# Substitutions in a minibinder against a DUF2059 domain-containing protein

The target is a DUF2059 domain-containing protein from Gammaproteobacteria.

Target sequence: MTRFALLLGVLLSSVGVGADPALQAPSPQQPSPQAWERLIVTSGVGQVLEQTNNLIEQEITNLEKAPLGFSAQQLETMRNQLRQQLGSEQLKRNIIARLEEDFSSQQFGELQSVLASHQLHQLQQLQQQLNDADVRRAVRAYRLKVMDGSPNQQRLQLLSSLDQQLQQSALETELKVELRKQLLATVSHVKASETFSESMLENQLQQYRSTVEGEISENALFAYLYLLKRTPSSTVRELVVSLDQPAFDAFMALCLQSVQDSFRDARAQIEDDVQLAGN

Starting binder: DDDDFDSAVIFLIYQAVDVVQDVANGNDDDDDNNAKRLEEIFDFIRDLSPEERRKFRELLKEFQEEFPDGDDDVQEIFEKIFEFLDELES

Computed backbone of the complex, before any changes:
Amino acid sequence: MTRFALLLGVLLSSVGVGADPALQAPSPQQPSPQAWERLIVTSGVGQVLEQTNNLIEQEITNLEKAPLGFSAQQLETMRNQLRQQLGSEQLKRNIIARLEEDFSSQQFGELQSVLASHQLHQLQQLQQQLNDADVRRAVRAYRLKVMDGSPNQQRLQLLSSLDQQLQQSALETELKVELRKQLLATVSHVKASETFSESMLENQLQQYRSTVEGEISENALFAYLYLLKRTPSSTVRELVVSLDQPAFDAFMALCLQSVQDSFRDARAQIEDDVQLAGN
Amino acid sequence: DDDDFDSAVIFLIYQAVDVVQDVANGNDDDDDNNAKRLEEIFDFIRDLSPEERRKFRELLKEFQEEFPDGDDDVQEIFEKIFEFLDELES
Repeated sequence: MTRFALLLGVLLSSVGVGADPALQAPSPQQPSPQAWERLIVTSGVGQVLEQTNNLIEQEITNLEKAPLGFSAQQLETMRNQLRQQLGSEQLKRNIIARLEEDFSSQQFGELQSVLASHQLHQLQQLQQQLNDADVRRAVRAYRLKVMDGSPNQQRLQLLSSLDQQLQQSALETELKVELRKQLLATVSHVKASETFSESMLENQLQQYRSTVEGEISENALFAYLYLLKRTPSSTVRELVVSLDQPAFDAFMALCLQSVQDSFRDARAQIEDDVQLAGN
Repeated sequence: DDDDFDSAVIFLIYQAVDVVQDVANGNDDDDDNNAKRLEEIFDFIRDLSPEERRKFRELLKEFQEEFPDGDDDVQEIFEKIFEFLDELES
């Protein structure tokens, strides 16, 4: 039984109640927004995006504590604008809109097939355990135990390959970097005696990106090491191979580009509103 | 006026705030990540002028006042940064 055949049959609107043979040709069908939303969930992109509102609040809290003289009005304006234009649900809507423009029904079907993996579903269920602080503490303890005990390098490289193929760490890195860029650009616009040079901003963001990427990738590696400790390497390898598909890579690249575009498109409005709130 | 800051000082104070707030919030990420982020702050301080370092010290002292007594981990971060600034003064 193939998932492609079942899904294409469900999406076809042609119903066979006395159909005229001249009308038997099925119309091309476009995936609904709900169908794209399900793929955002099954890909793990939704889980990454769900962090955005908490990241925004963390950045606003940091800015509130920084002795840079932002007023309560300016902080509230920035919080509201970031949530409205760049919050978790808005980023998801922007991605869906772009998918509707740029992905064909064939690419949808190919992506749907890749994401139907039982092993991927099992991994996502295991990843939900990381919402529990006790589990996160166990991951840290397990990391220390494994690193003290001469870790299996082939297993570590396999799990690093899994992280690279899933691309969730890459998307999370980009989300954090874009949010920090927006924050620093706004601070520069409102508070700097000289606007940040593009080279200074890029230099600071490259160092921040390197640090955040390292932290996220390492945390993901040891989370997988813990969560998958009873999963055979052959099973993990099958998952890695199954994710190595052009449709999945195109989907993840579109998600990443949509996040970047969303931040770029919102930047000037946020900067202007925060500056005006200081008047 | 009070709203005008050198760009280098803005970057550095925000990085310091970010590290301290992670510690203050009881972030379960390991201490090795915080140590690496502190090393990056130290590298950035080395590149500052003496005037920029003095301004950063002033802002860091003001920021420190936001924390109530008793959080040893938070105060350790401040202490390490201030000690590094002290080592660089001539």

All structures and binding outcomes described here are computational predictions, not measurements.

1. The first variant changes D to K at position 4, in the binder's opening loop, where the aspartate rests against target S193. Predicted binding is improved, and this variant becomes the incumbent. The lysine hydrogen-bonds to the backbone of target V190 and lies along K191 and A192, probably securing the loop through its longer reach.

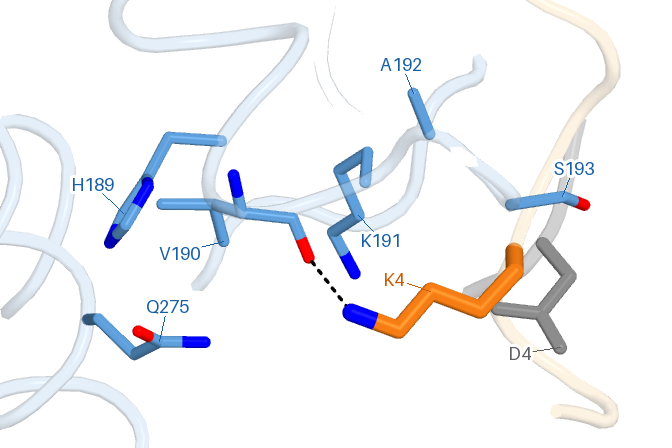
D to K at position 4 beside target V190, K191 and A192, with the old side chain gray, the new one orange and target residues blue. Each close-up shows one of several predicted models, with close polar atoms joined by dashes; only those that persist from model to model count as bonds in the text.

2. The substitution D to F at position 28 replaces a loop residue that grazes target R140. Predicted binding is essentially unchanged, and the incumbent stays. The ring finds no lasting partner, suggesting that it lies too far out to be buried.

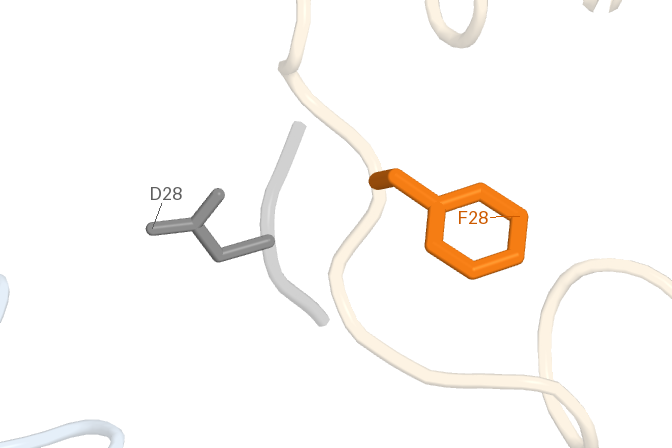
D to F at position 28, with the old binder overlaid on the new pose and no target residue near enough to draw.

3. This variant combines S to P at position 7 in helix 1 with N to H at position 33 and E to D at position 40 in helix 2. The serine hydrogen-bonds to target E194's backbone and touches F196, while the asparagine bonds to E215 and the glutamate to T211. Predicted affinity rises, and all three substitutions join the incumbent. Proline sits against target E194 and F196, histidine touches E215 and bonds to E218, and aspartate bonds to both Q207 and T211. A stiffer helix start or the new hydrogen bonds could be responsible.

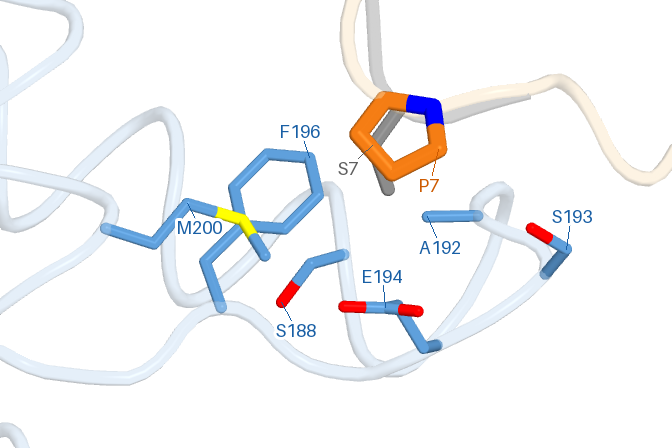
S to P at position 7, near target E194 and F196.

4. Next come R to K at position 37 and D to E at position 40 in helix 2, with F to I at position 63 in helix 3. On the target, the arginine pairs with E215, the aspartate bonds to Q207 and T211, and the phenylalanine contacts K65 and P67. The combination is predicted to diminish binding and is dropped. The salt bridge survives, but the Q207 bond and the ring's contact with K65 disappear, and either loss may matter.

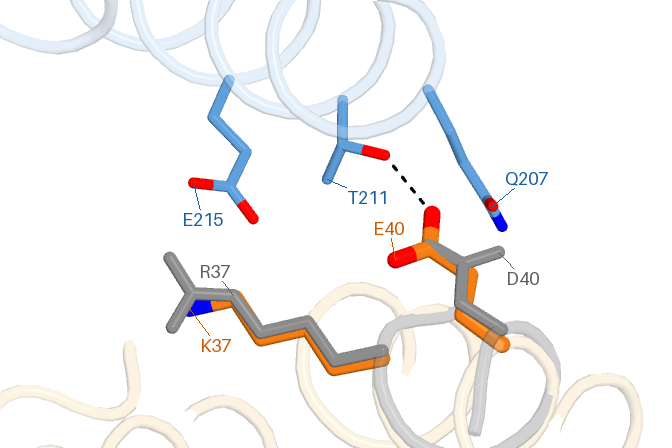
R to K at position 37 and D to E at position 40, with target Q207, T211 and E215.

5. The substitutions are K to E at position 4, Y to R at position 14 in helix 1, and D to E at position 43 in helix 2. The lysine bonds to target V190 and the aspartate to Q207, while the tyrosine bonds to E59 and nestles among L63, R180, L183 and L184. Predicted affinity falls sharply, and the incumbent stands. No reliable bound arrangement emerges, although arginine plausibly suits neither the leucines nor the positive R180.

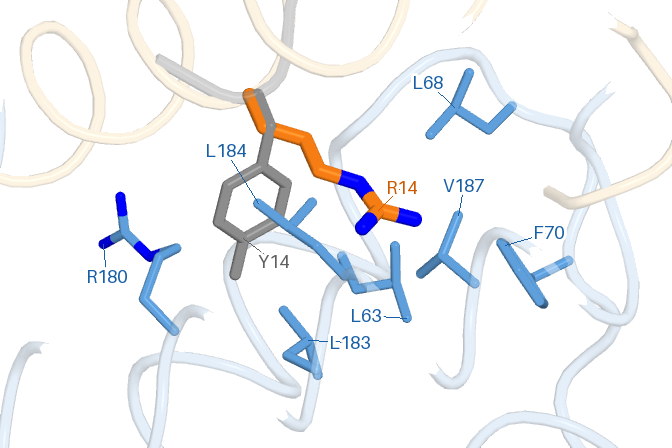
Y to R at position 14, overlaid on the earlier pose among target L63, R180, L183 and L184.

6. This variant carries K to R at position 4, P to R at position 7 and I to E at position 10. The lysine and proline contact the target between V190 and F196, and the isoleucine, in helix 1, meets V187, A192 and F196. Predicted binding is greatly reduced, so none is kept. The binder cannot be placed with confidence. One possible cause is the cost of burying charges against nonpolar side chains.

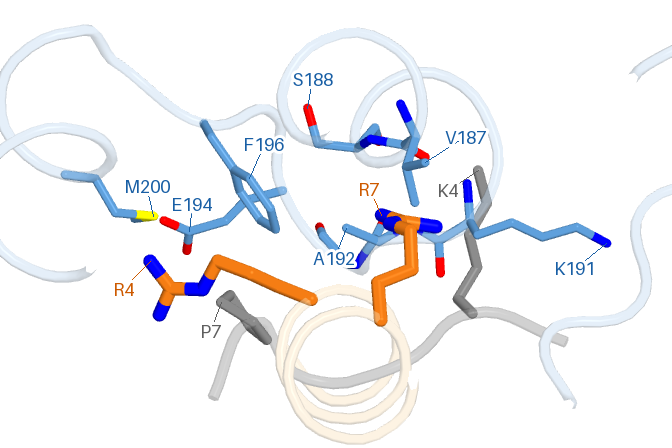
K to R at position 4 and P to R at position 7, overlaid on the earlier pose near target K191, E194 and F196.

7. Three aromatic residues change: F to Y at position 5 in the opening loop, F to L at position 11 in helix 1, and F to W at position 63. On the target, the first touches L68 and K191, the second L184, F196, M200, L201, Q204 and L205, and the third K65 and P67. The set is expected to reduce affinity and is discarded. Tyrosine preserves the loop's contacts and tryptophan bonds to target K65's backbone, but leucine misses L184, L201 and L205, perhaps underfilling that pocket.

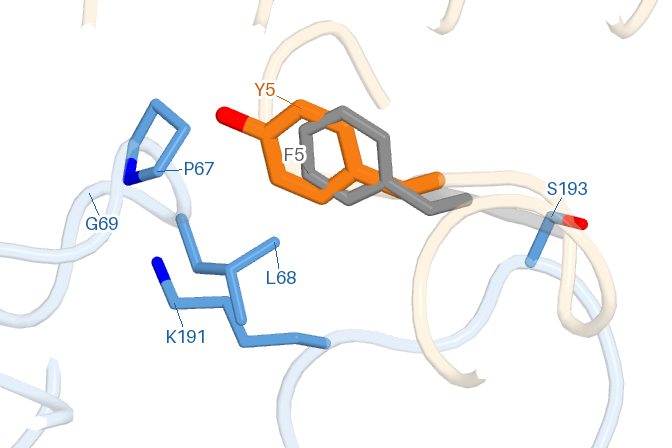
F to Y at position 5, beside target L68, K191 and S193.

8. Here V to L at position 17 accompanies F to L at position 44 and E to D at position 62, one in each helix. The valine contacts target N62 and A66, the phenylalanine brushes Q204, and the glutamate leans on P67. Predicted affinity falls, leaving the incumbent in place. Binder L17 keeps the same partners, but L44 has no steady one and D62 hardly reaches target P67, suggesting a looser fit.

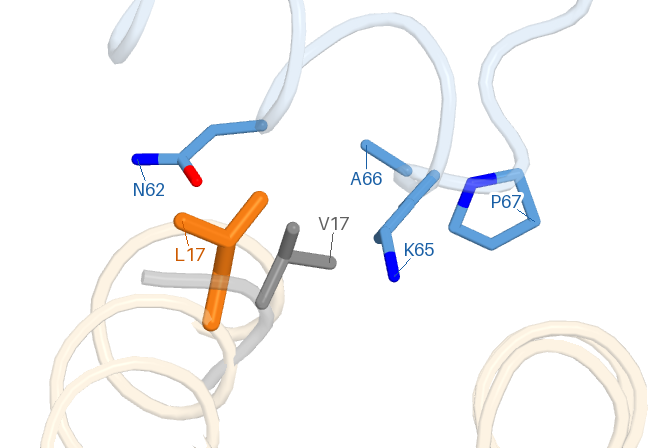
V to L at position 17, near target N62 and A66.

9. The variant joins Q to H at position 21 in helix 1 with L to D at position 59 and E to Y at position 62 in helix 3. The glutamine touches target N62 and K65, and the other two touch P67. Predicted binding is much reduced, and the variant is set aside. Histidine bonds to target N62 and tyrosine retains P67, which the aspartate only skims. Replacing leucine with a charge may disturb both this contact and the binder's own packing.

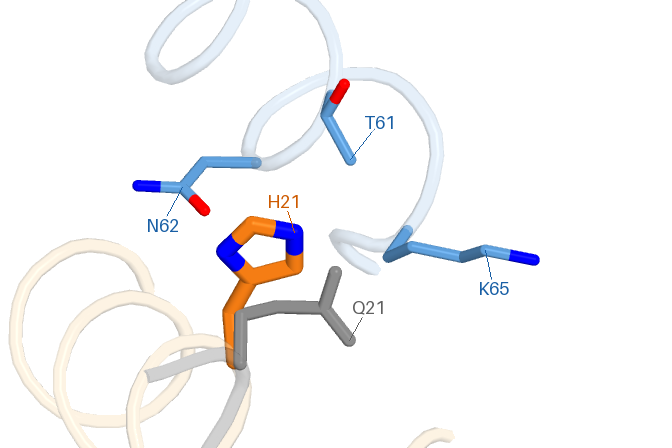
Q to H at position 21, with target T61, N62 and K65.

10. Now K to S at position 4 comes with F to W at position 11 and Y to K at position 14. The original lysine bonds to target V190, and the two rings occupy neighboring sites that share L184. These changes are predicted to diminish binding severely and are not retained. No trustworthy pose results. As in variant 5, a positive charge replaces binder Y14, a plausible cause that neither variant isolates.

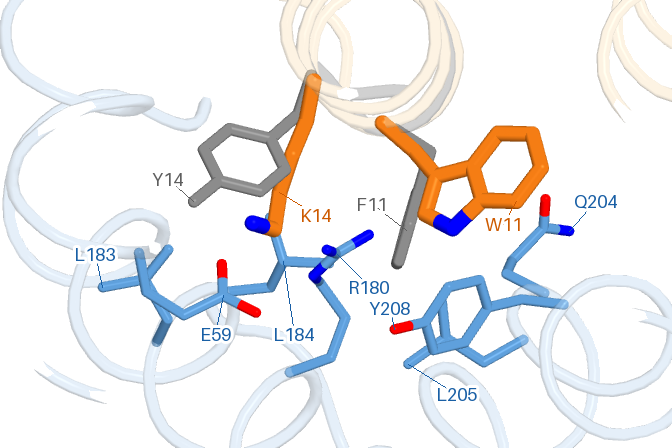
F to W at position 11 and Y to K at position 14, overlaid on the earlier pose near target E59, R180, L184 and Q204.

11. The substitutions are D to L at position 18 in helix 1, D to T at position 40, and E to R at position 66 in helix 3. The first aspartate forms a salt bridge with target R180 and bonds to N62, the second bonds to Q207 and T211, and the glutamate grazes K65. Predicted affinity falls steeply, and the incumbent remains. Arginine gains bonds to the backbone of target K65 and A66, but these apparently cannot offset losing both aspartates' polar interactions.

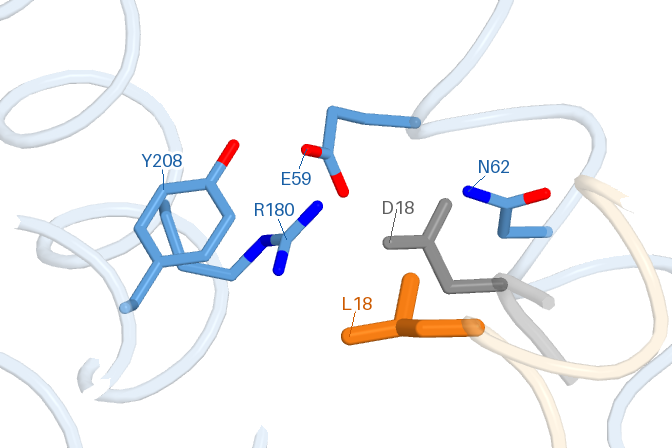
D to L at position 18, near target N62 and R180.

12. A single substitution, D to M at position 18, replaces the partner of target N62 and R180. Predicted binding is reduced, so the aspartate stays. Methionine lies against target R180 and Y208 without the salt bridge or hydrogen bond. This isolated change suggests that charge pairing here is worth more than nonpolar contact.

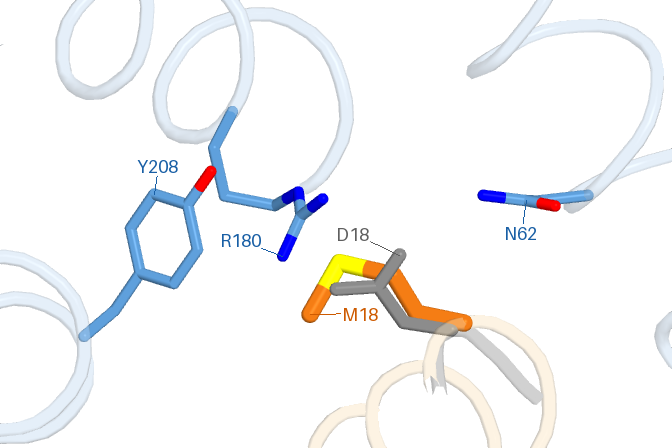
D to M at position 18, with target N62, R180 and Y208.

13. This variant makes K to H at position 4, R to Q at position 37 and E to D at position 66. The lysine bonds to target V190, the arginine pairs with E215, and the glutamate scarcely meets K65. Together the changes are expected to reduce affinity, and none carries forward. Histidine stays against the target without the backbone bond, glutamine loses the salt bridge, and aspartate remains marginal. Either missing interaction could contribute.

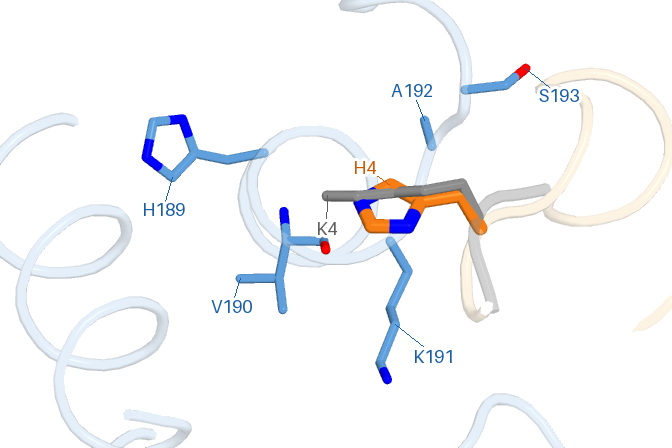
K to H at position 4, beside target V190, K191, A192 and S193.

14. The changes are D to Q at position 6 in the opening loop, D to S at position 18 and L to F at position 59. The first aspartate brushes target S193, the second holds N62 and R180, and the leucine meets P67. A large fall in predicted affinity leaves the incumbent standing. Glutamine stays peripheral and phenylalanine adds target A66, but serine hardly reaches its partners. Binder F11 also loses target F196, M200 and L201, hinting that helix 1 shifts.

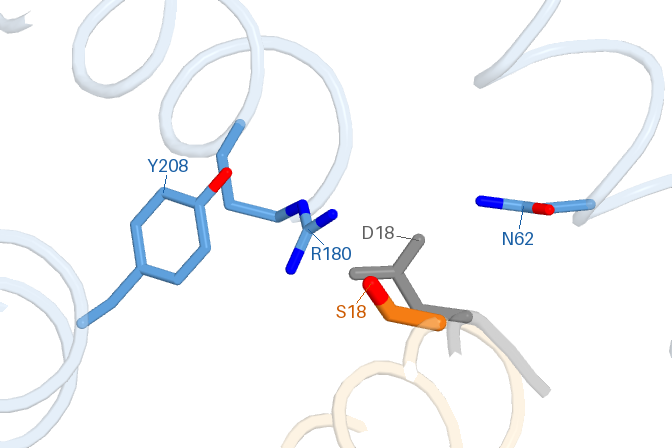
D to S at position 18, with target N62, R180 and Y208.

15. The substitution D to R at position 30 reverses a loop charge that pairs with target R143 and sits near the negative E218. Predicted binding is about unchanged, and the incumbent is kept. Arginine pairs with target E215 while binder D32 takes over target R143, so the acidic loop appears to compensate.

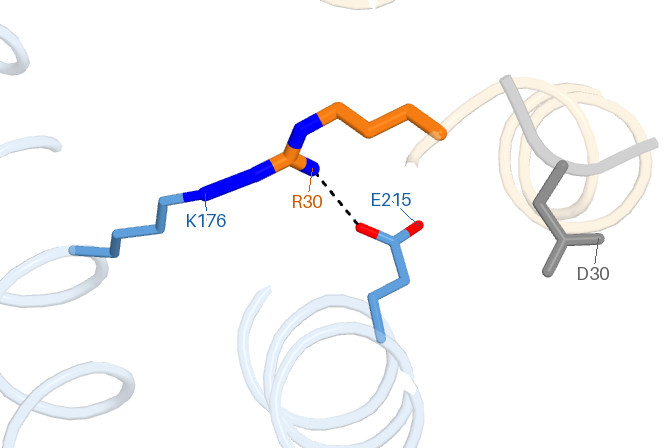
D to R at position 30 near target K176 and E215, with the old binder overlaid on the new pose.

16. The variant combines F to Y at position 11, Q to N at position 21 and F to Y at position 44. The first ring fills the pocket around target L184 and F196, the glutamine touches N62 and K65, and the second ring grazes Q204. Predicted binding is strongly reduced, and the variant is dropped. Binder N21 and Y44 gain hydrogen bonds to target N62 and the Q204 backbone, but binder Y11 loses target F196, M200 and L201. Its hydroxyl may be poorly accommodated in this largely nonpolar pocket.

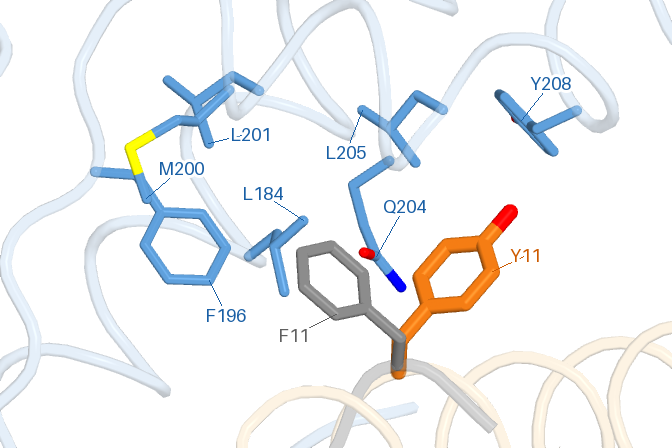
F to Y at position 11, among target L184, F196, M200, L201 and L205.

The best design overall is variant 3, carrying K4, P7, H33 and D40. It has a confidently modelled interface and higher predicted affinity than the starting binder.

Final binder: DDDKFDPAVIFLIYQAVDVVQDVANGNDDDDDHNAKRLEDIFDFIRDLSPEERRKFRELLKEFQEEFPDGDDDVQEIFEKIFEFLDELES

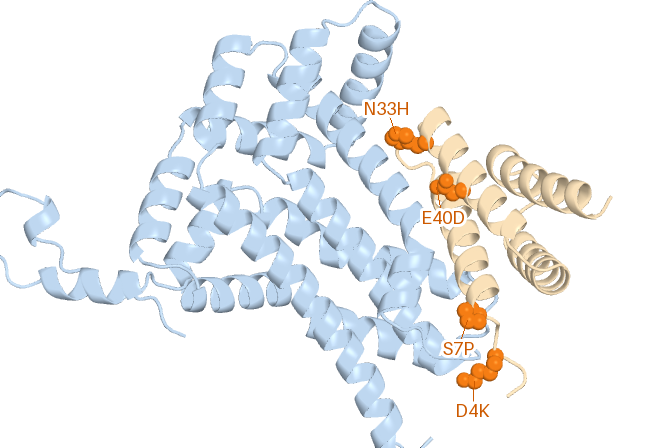
The final complex, with the target pale blue, the binder pale orange and side chains that differ from the start as orange spheres.

The predictions favor an interface built on binder helix 1: nonpolar I10 against target V187 and F196, F11 in the adjoining pocket, Y14 reaching past leucines to target E59, and acidic D18 opposite target R180. Around this core they favor a lysine at position 4 that reaches the target backbone, P7, H33 and D40 as a set, R37 opposite target E215, and nonpolar L59 and F63 against target P67. Loop positions 28 and 30 tolerate the substitutions tried. The predictions discourage charges at positions 7, 10, 14 and 59, reshaping F11, and removing the carboxylate of D18. Only the preferences at positions 4 and 18 rest on single substitutions; the others are inferred from combined changes and modelled contacts.